# Shaping a minibinder for a BolA-like protein

The target is a BolA-like protein from the Chlorella clade.

Target sequence: MVGSSDVEERLRTELDVQDLKVQELAGCGTSFALYIVSESFAGKRLLERHKLVNLALAPLMPHIHALSIKKAKTPEEEQGAAEKQKPPSQQQAAAM

Starting binder sequence: SEPEEITIAPYRENGELKVKVTGAPAKDAIELLLLRLRIYAENQGDPKLVEQFRKAVEEQIKKLKEELAAQ

In silico complex, binder last:
Amino acid sequence: MVGSSDVEERLRTELDVQDLKVQELAGCGTSFALYIVSESFAGKRLLERHKLVNLALAPLMPHIHALSIKKAKTPEEEQGAAEKQKPPSQQQAAAM
Amino acid sequence: SEPEEITIAPYRENGELKVKVTGAPAKDAIELLLLRLRIYAENQGDPKLVEQFRKAVEEQIKKLKEELAAQ
């Protein structure tokens, strides 16, 4: 049976993961909610990020009932959402 | 503008396998459903389960195409 540790291992092996939460969902069989922060998402639109996650989990998919990707962000996006009111120091360096 | 939370969830209704997609525009949802079907078919060894999932995906895609046609 596939557990959250199996999902986490696949994701960390296939993607460059900076932060990961795999939450088991109650009820309908083997189901997971995923919260992923990964540099592998850089330069990719949301659709492509979802494709990457589905492909990373491909060998497990027949054993997974429901899969919900709740967050798929880069580290910069995750940090930027918390700090969008502050200028980053990189802007000062670009001005040289 | 797109939601960050796209969900594809199979479920059973009166014993029949169905699939629901939320959080994506109809065009993207169709693309994800087709990818998910290919992955399932390549990794699931039981052809009865593959056929059940294929029917569920095709039914959902038909609904999504009707949504795209209705303006």
């Amino acid at each position: 049976m596939v557990g959250s540790s199996d999902v986490e291992e696949r994701l960390r092996t296939e993607l460059d993961v900076q932060d990961l939460k795999v939450q088991e969902l109650a009820g309908c069989g083997t189901s997971f909610a995923l919260y992923i922060v990964s540099e592998s998402f850089a330069g990719k639109r949301l659709l492509e990020r979802h494709k990457l996650v589905n492909l990373a989990l491909a060998p497990l998919m027949p054993h997974i009932h429901a899969l919900s990707i709740k967050k798929a962000k880069t580290p910069e996006e995750e940090q930027g959402a918390a700090e969008k009111q502050k200028p980053p120091s990189q802007q000062q360096a670009a001005a040289m | 503008s797109e939601p960050e939370e796209i969900t594809i969830a199979p479920y059973r209704e009166n014993g029949e396998l169905k699939v629901k997609v939320t959080g994506a525009p109809a065009k993207d949802a169709i693309e994800l459903l087709l990818l998910r079907l290919r992955i399932y078919a390549e990794n699931q060894g039981d052809p009865k389960l593959v056929e059940q999932f294929r029917k569920a995906v095709e039914e959902q895609i038909k609904k999504l195409k009707e949504e795209l046609a209705a303006q």

All structures here are computed models, and the effects on binding are predictions that no experiment has checked.

## The binder's helix and first strand

Q: How does p.Leu32Ile + p.Asn43Val + p.Gln44Tyr compare with the starting design, the first parent?

A: It scores below the parent. In the parent's helix, Leu32 rests against target Leu47 and His50, while binder Asn43 and the loop residue Gln44 both meet target Pro62. The mutant cannot be placed reliably on the target, so its contacts are unknown, and no single substitution can be blamed.

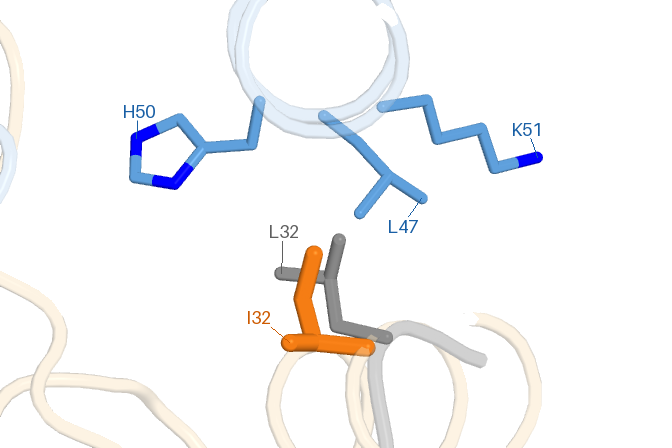
The p.Leu32Ile site, with the old side chain in gray, the new one in orange, and target Leu47, His50 and Lys51 in blue. The close-ups each come from a single predicted structure, whose polar contacts are dashed; the text counts only contacts that most of the models share.

Q: What does p.Leu32Phe do on its own?

A: This mutant also scores below the parent. An aromatic ring replaces the leucine beside target Leu47 and His50, and the modeled binding arrangement becomes uncertain. Both side chains are hydrophobic, which suggests that size or shape matters here.

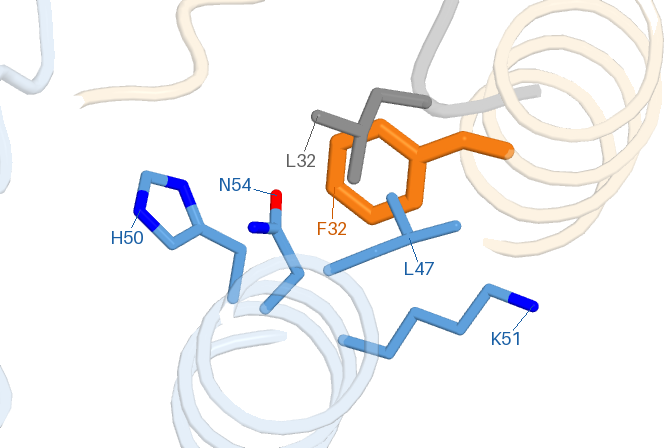
Binder p.Leu32Phe beside target Leu47, His50, Lys51 and Asn54.

Q: What about p.Glu31Ile, one step back along the helix?

A: It scores about level with the parent, which stays in place. Binder Glu31 touches target Leu47 and forms a salt bridge with target Lys51. Isoleucine keeps the nonpolar contact but has no charge to offer the lysine, so the bridge appears dispensable in this setting.

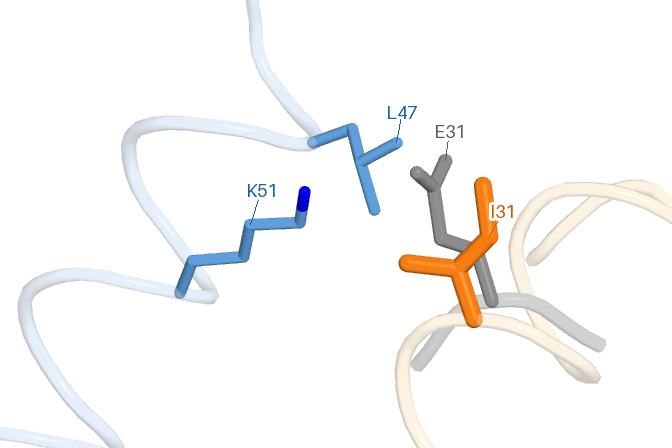
Binder p.Glu31Ile with target Leu47 and Lys51.

Q: How does p.Ile6Tyr fare in the binder's first strand?

A: The result is roughly a tie, and isoleucine stays. Binder Ile6 lies against target Leu46 and His50. Tyrosine keeps both contacts, reaches target Leu47 and adds a backbone hydrogen bond with His50. There seems to be room for a ring, though the added contacts bring no predicted advantage.

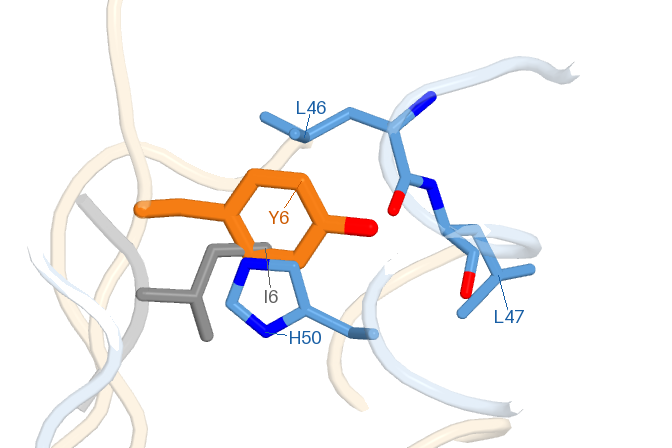
Target Leu46, Leu47 and His50 around binder p.Ile6Tyr.

Q: Back on the helix, what is the effect of p.Leu32Trp?

A: Tryptophan scores below the parent. Where leucine fitted against target Leu47 and His50, the largest side chain leaves no trustworthy model of the complex. Together with the phenylalanine result, this suggests a space poorly suited to broad, rigid rings.

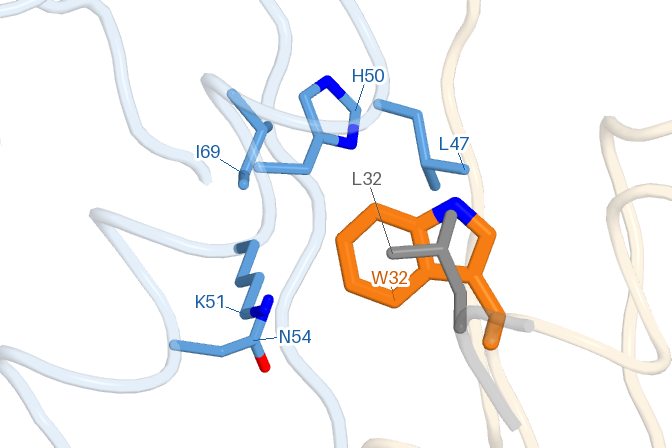
Binder p.Leu32Trp among target Leu47, His50, Lys51, Asn54 and Ile69.

Q: And tryptophan in the strand, as p.Ala9Trp?

A: It scores about the same as the parent and is not kept. Binder Ala9 only grazes target Ala66, whereas tryptophan makes fuller contact with it. Covering such a small side chain may simply add little.

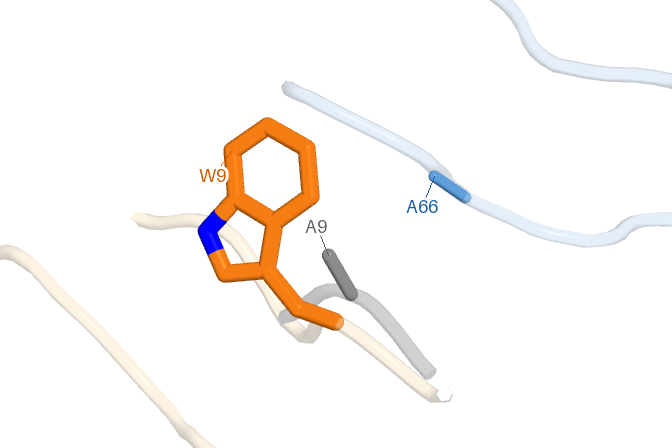
Binder p.Ala9Trp next to target Ala66.

Q: What happens with p.Asn43Ile at the end of the helix?

A: The mutant scores below the parent. Binder Asn43 sits against target Pro62, but with isoleucine the binder's placement is unclear. Like the valine tried here earlier, isoleucine branches close to the backbone, a shape that may sit awkwardly at this helix end.

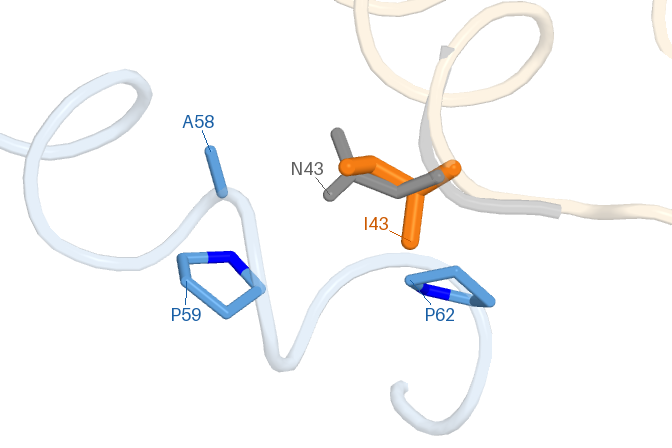
Binder p.Asn43Ile near target Ala58, Pro59 and Pro62.

Q: How does the helix respond to p.Glu31Phe + p.Ile39Phe + p.Tyr40Met?

A: The combination scores below the parent. Originally, binder Glu31 meets target Leu47 and Lys51, binder Ile39 nestles among target Asn54, Leu55, Ala58 and Met61, and binder Tyr40 leans on target Pro62. No dependable arrangement emerges for the mutant. Crowding at position 39 is plausible, but the substitutions cannot be separated.

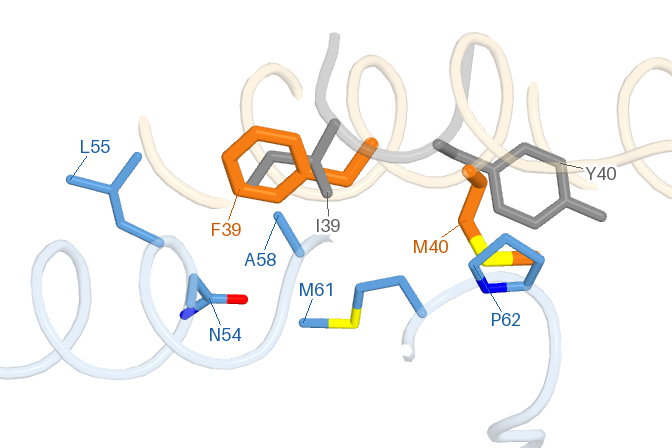
Binder p.Ile39Phe + p.Tyr40Met with target Asn54, Leu55, Ala58, Met61 and Pro62.

## The N-terminal loop and the strand it leads into

Q: Does p.Glu2Asp change anything?

A: Hardly: it scores level with the parent, which is still the starting design. In the binder's N-terminal loop, Glu2 only brushes target Leu46. The shorter aspartate keeps the negative charge and makes no lasting contact, so there was probably little to lose.

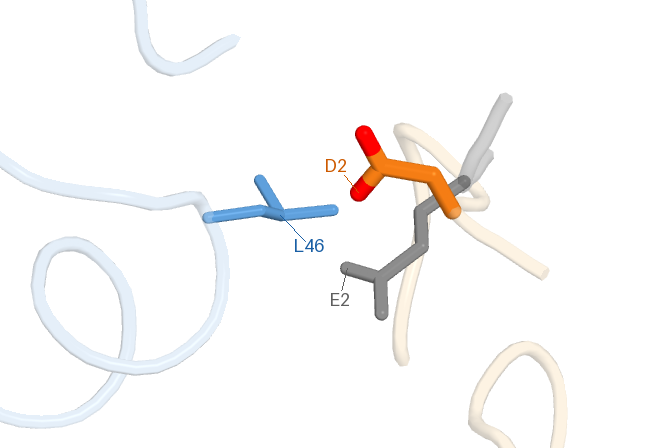
Binder p.Glu2Asp and target Leu46.

Q: What comes of p.Pro10Arg in the strand?

A: It scores far above the parent and becomes the new parent. Binder Pro10 touches target His65 and makes a backbone hydrogen bond with it. Arg10 pairs with His65 backbone to backbone, and also hydrogen bonds to the backbone of target Met61, Pro62 and Ile64. Next door, binder Ala9 settles against target Ala66.

The chemistry suggests why. A target helix ends here, and such ends expose carbonyl oxygens that arginine's long, positively charged side chain can reach and donate hydrogen bonds to. Replacing proline also restores a backbone NH, which suits strand pairing. Either effect, or both, could explain the gain.

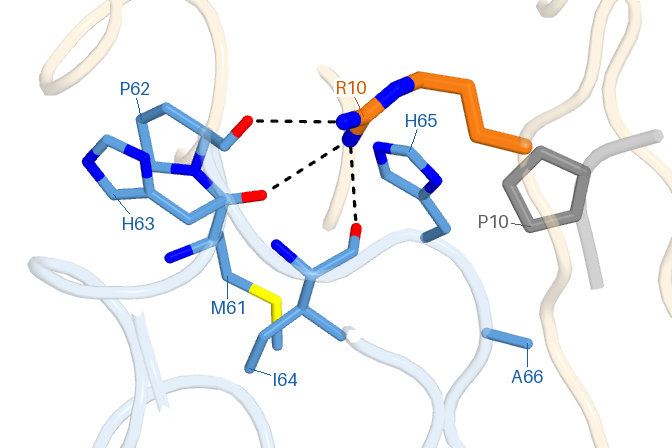
Binder p.Pro10Arg alongside target Met61, Pro62, His63, Ile64, His65 and Ala66.

## The faces of the helix and the paired strand

Q: With Arg10 in place, what does p.Ala26Pro + p.Leu34Arg + p.Ala41Val do?

A: It scores much like the parent and is not carried forward. None of these binder helix positions keeps up a contact with the target, before or after. That may be why even a proline and a new charge make so little difference.

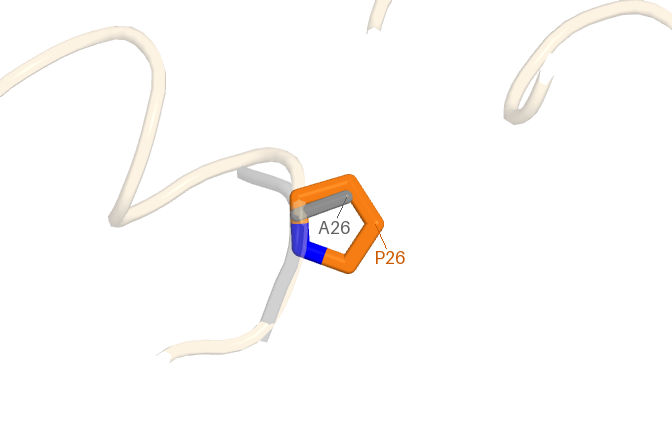
Binder p.Ala26Pro, with no target residue near enough to be drawn.

Q: Where does p.Ile8Val + p.Ile39Arg + p.Tyr40Phe land?

A: Far below the parent. Binder Val8 preserves the backbone hydrogen bond with target Leu67, and binder Phe40 still meets target Pro62. Arg39, however, touches only target Leu55 and Ala58, giving up isoleucine's contacts with Asn54 and Met61. Binder Leu35 also loses target Leu55 and binder Arg36 loses target Asn54, although binder Ile6 gains target Leu46. A charge on this largely nonpolar patch is a reasonable suspect, but it is never tested alone.

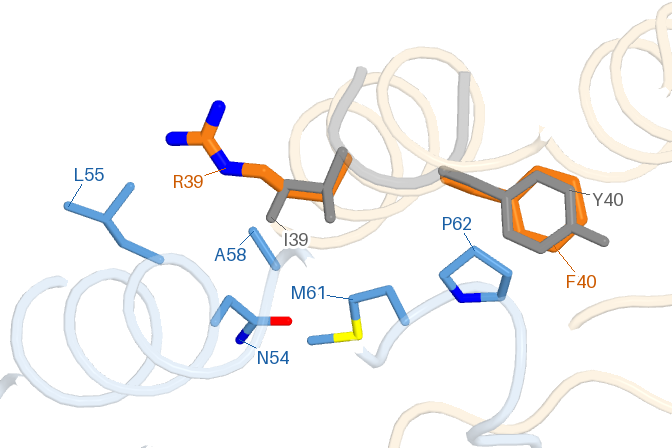
Binder p.Ile39Arg + p.Tyr40Phe facing target Asn54, Leu55, Ala58, Met61 and Pro62.

Q: What does the single substitution p.Ile8Asn do?

A: It scores below the parent. Binder Ile8 shares a backbone hydrogen bond with target Leu67, whereas asparagine merely skims target His65, Ala66 and Leu67. Binder Ala9 and Arg36 lose their contacts with target Ala66 and Asn54, respectively. A nonpolar, strand-favoring side chain probably helps hold the backbone where it can pair.

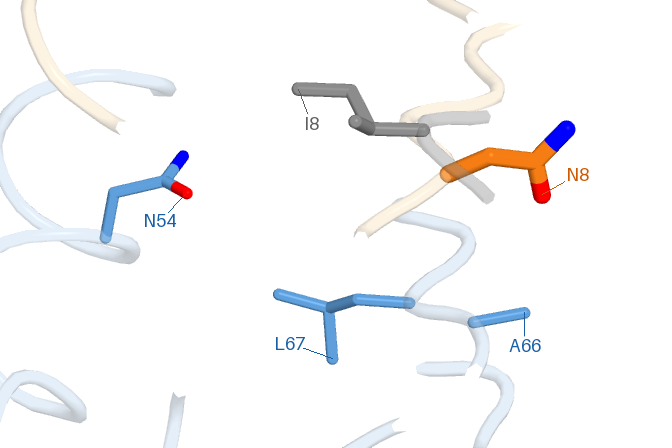
Binder p.Ile8Asn with target Asn54, Ala66 and Leu67.

Q: How does p.Leu32Ser compare?

A: Serine scores far below the parent. Leucine's packing against target Leu47 and His50 shrinks to a faint touch on Leu47. Further along the helix, binder Leu35 parts from target Leu55 and binder Arg36 from target Asn54. Since both large rings and a small polar group fare poorly, this position appears to need a nonpolar side chain of about leucine's size and shape.

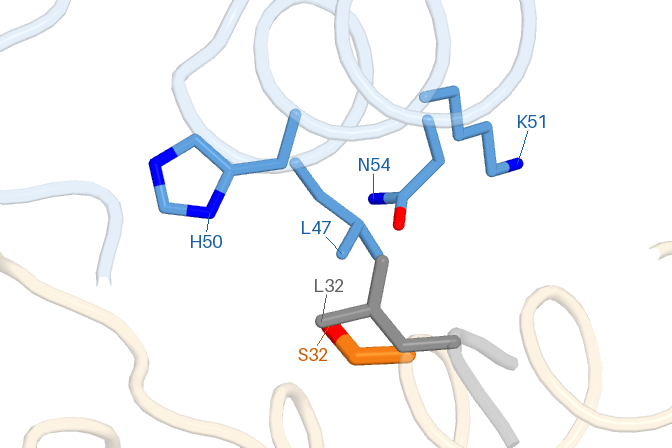
Target Leu47, His50, Lys51 and Asn54 around binder p.Leu32Ser.

## The entry to the strand and the helix alongside

Q: What is the effect of p.Glu5Gln in the loop before the strand?

A: The mutant scores on a par with the parent, so glutamate remains. Binder Glu5 hydrogen bonds to target Ser68 and lies against target Lys70. Glutamine keeps only the Lys70 contact, suggesting that neither the hydrogen bond nor the charge is essential.

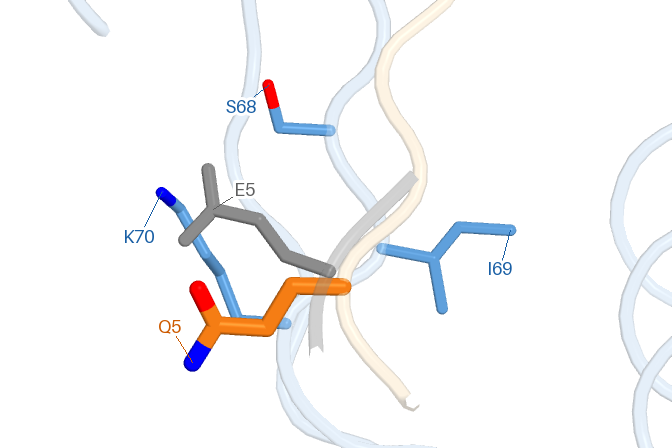
Binder p.Glu5Gln beside target Ser68, Ile69 and Lys70.

Q: What about p.Glu5Met + p.Ile6His + p.Arg36Glu?

A: Together they score below the parent. Binder Met5 keeps target Lys70 but drops the bond to target Ser68. Binder His6 retains isoleucine's contact with target His50 and backbone pairing with target Ile69, adding a hydrogen bond to the former and packing against the latter. Binder Glu36 scarcely reaches target Asn54 and Met61, where arginine rested.

Elsewhere, binder Asn43 gains target Pro59, but binder Arg10 loses its bond to the target's Pro62 backbone and binder Leu32 loses target His50. The charge reversal at position 36 may unsettle these neighbors, though its effect is not isolated.

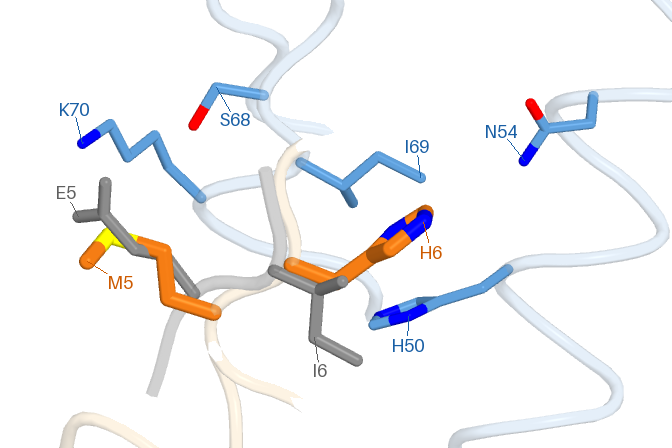
Binder p.Ile6His + p.Glu5Met with target His50, Asn54, Ser68, Ile69 and Lys70.

Q: How does p.Glu4Arg + p.Ile8Thr + p.Leu35Phe fare?

A: It scores below the parent. Binder loop position 4 makes only glancing contacts either way, and binder Thr8 keeps the backbone bond with target Leu67. Binder Phe35 adds target Asn54 to leucine's contacts with Lys51 and Leu55. Binder Glu31 and Asn43 gain packing against target Lys51 and Ala58, respectively, while binder Leu32 loses target His50 and binder Ile39 loses target Leu55. The ring may displace its helix neighbors, or the more polar threonine may suit the strand less well; this mutant cannot distinguish the two.

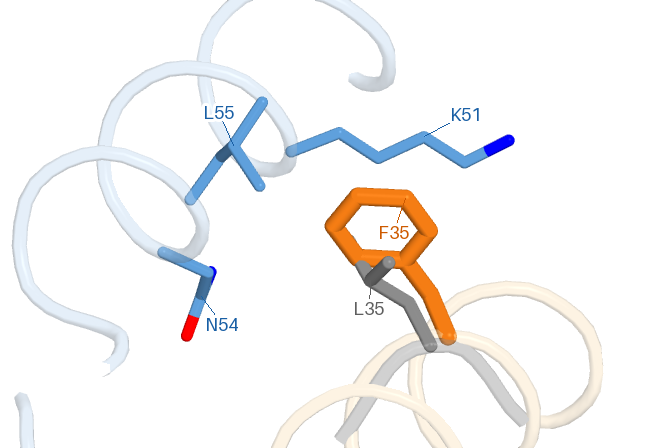
Binder p.Leu35Phe against target Lys51, Asn54 and Leu55.

Q: What happens with p.Glu2Asn + p.Ile6Val + p.Asn43Tyr?

A: This mutant scores above the parent, and all three substitutions are carried forward. Binder position 2 remains free of stable target contacts. Binder Val6, like isoleucine, touches target His50 and pairs with the backbone of target Ile69. Binder Tyr43 extends asparagine's contact with target Pro62 to Ala58 and Pro59, while binder Glu5 loses its hydrogen bond to target Ser68. Aromatic rings often lie well against prolines, making tyrosine a plausible contributor, but the gain can only be assigned to the set.

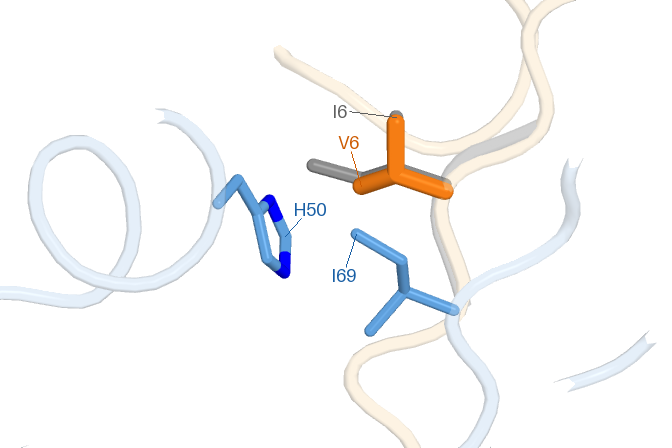
Binder p.Ile6Val with target His50 and Ile69.

Q: On this parent, what does p.Ala9Glu do?

A: It scores about even, and alanine stays. Both side chains contact target Ala66 from the binder's strand. With tryptophan also neutral earlier, this position seems tolerant of both size and charge.

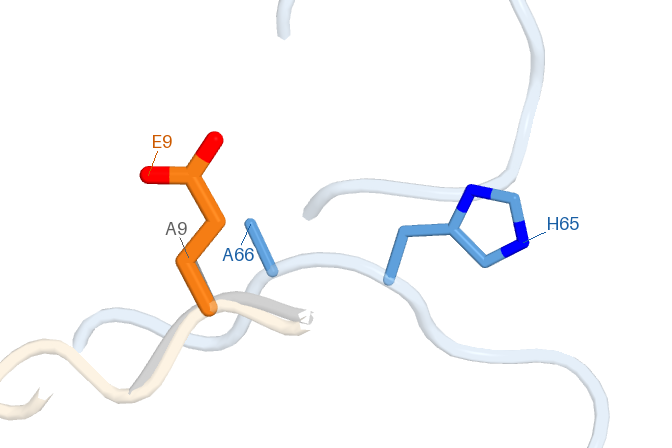
Binder p.Ala9Glu near target His65 and Ala66.

## The whole interface

The best design carries p.Glu2Asn + p.Ile6Val + p.Pro10Arg + p.Asn43Tyr. It scores far above the starting design, and its interface is predicted with confidence.

Final binder sequence: SNPEEVTIARYRENGELKVKVTGAPAKDAIELLLLRLRIYAEYQGDPKLVEQFRKAVEEQIKKLKEELAAQ

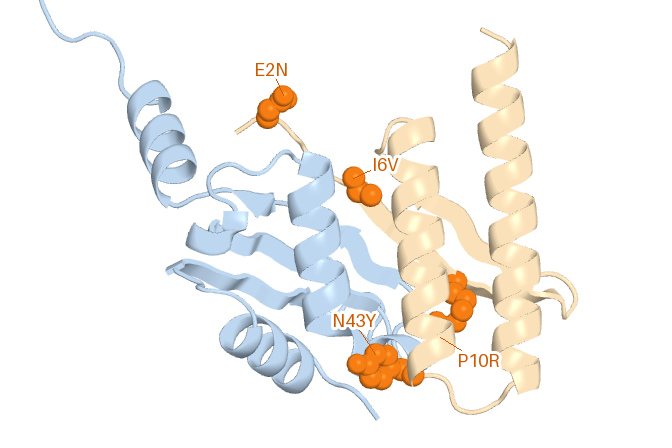
The final complex, with the target in pale blue, the binder in pale orange and the side chains that differ from the start as orange spheres.

The predictions favor a binder that pairs a strand with the target's strand and lays a helix across the adjoining helical surface. Binder positions 6, 8 and 10 make backbone hydrogen bonds with target Ile69, Leu67 and His65, respectively. Arginine at position 10 is the clearest single gain, reaching the target backbone at Met61, Pro62 and Ile64. Binder position 8 does best with isoleucine, while position 6 accepts isoleucine, valine or tyrosine.

On the binder's helix, the models favor medium-sized nonpolar side chains: Leu32 against target Leu47 and His50, Leu35 against target Lys51 and Leu55, and Ile39 among target Asn54, Leu55, Ala58 and Met61. Binder Arg36 meets target Met61, and binder Tyr40 and Tyr43 cover the area around target Pro62. Of these preferences, only Leu32 rests on single substitutions; the others are inferred from combinations.

The predictions argue against aromatic rings or serine at binder position 32, asparagine at 8 and isoleucine at 43. More tentatively, they discourage arginine or phenylalanine at 39, phenylalanine at 35 and glutamate at 36. The single substitutions at 2, 5, 9 and 31 make little difference. Extra contacts alone do not ensure better predicted binding, and the favored designs add theirs while keeping the strand paired and the helix's nonpolar packing intact.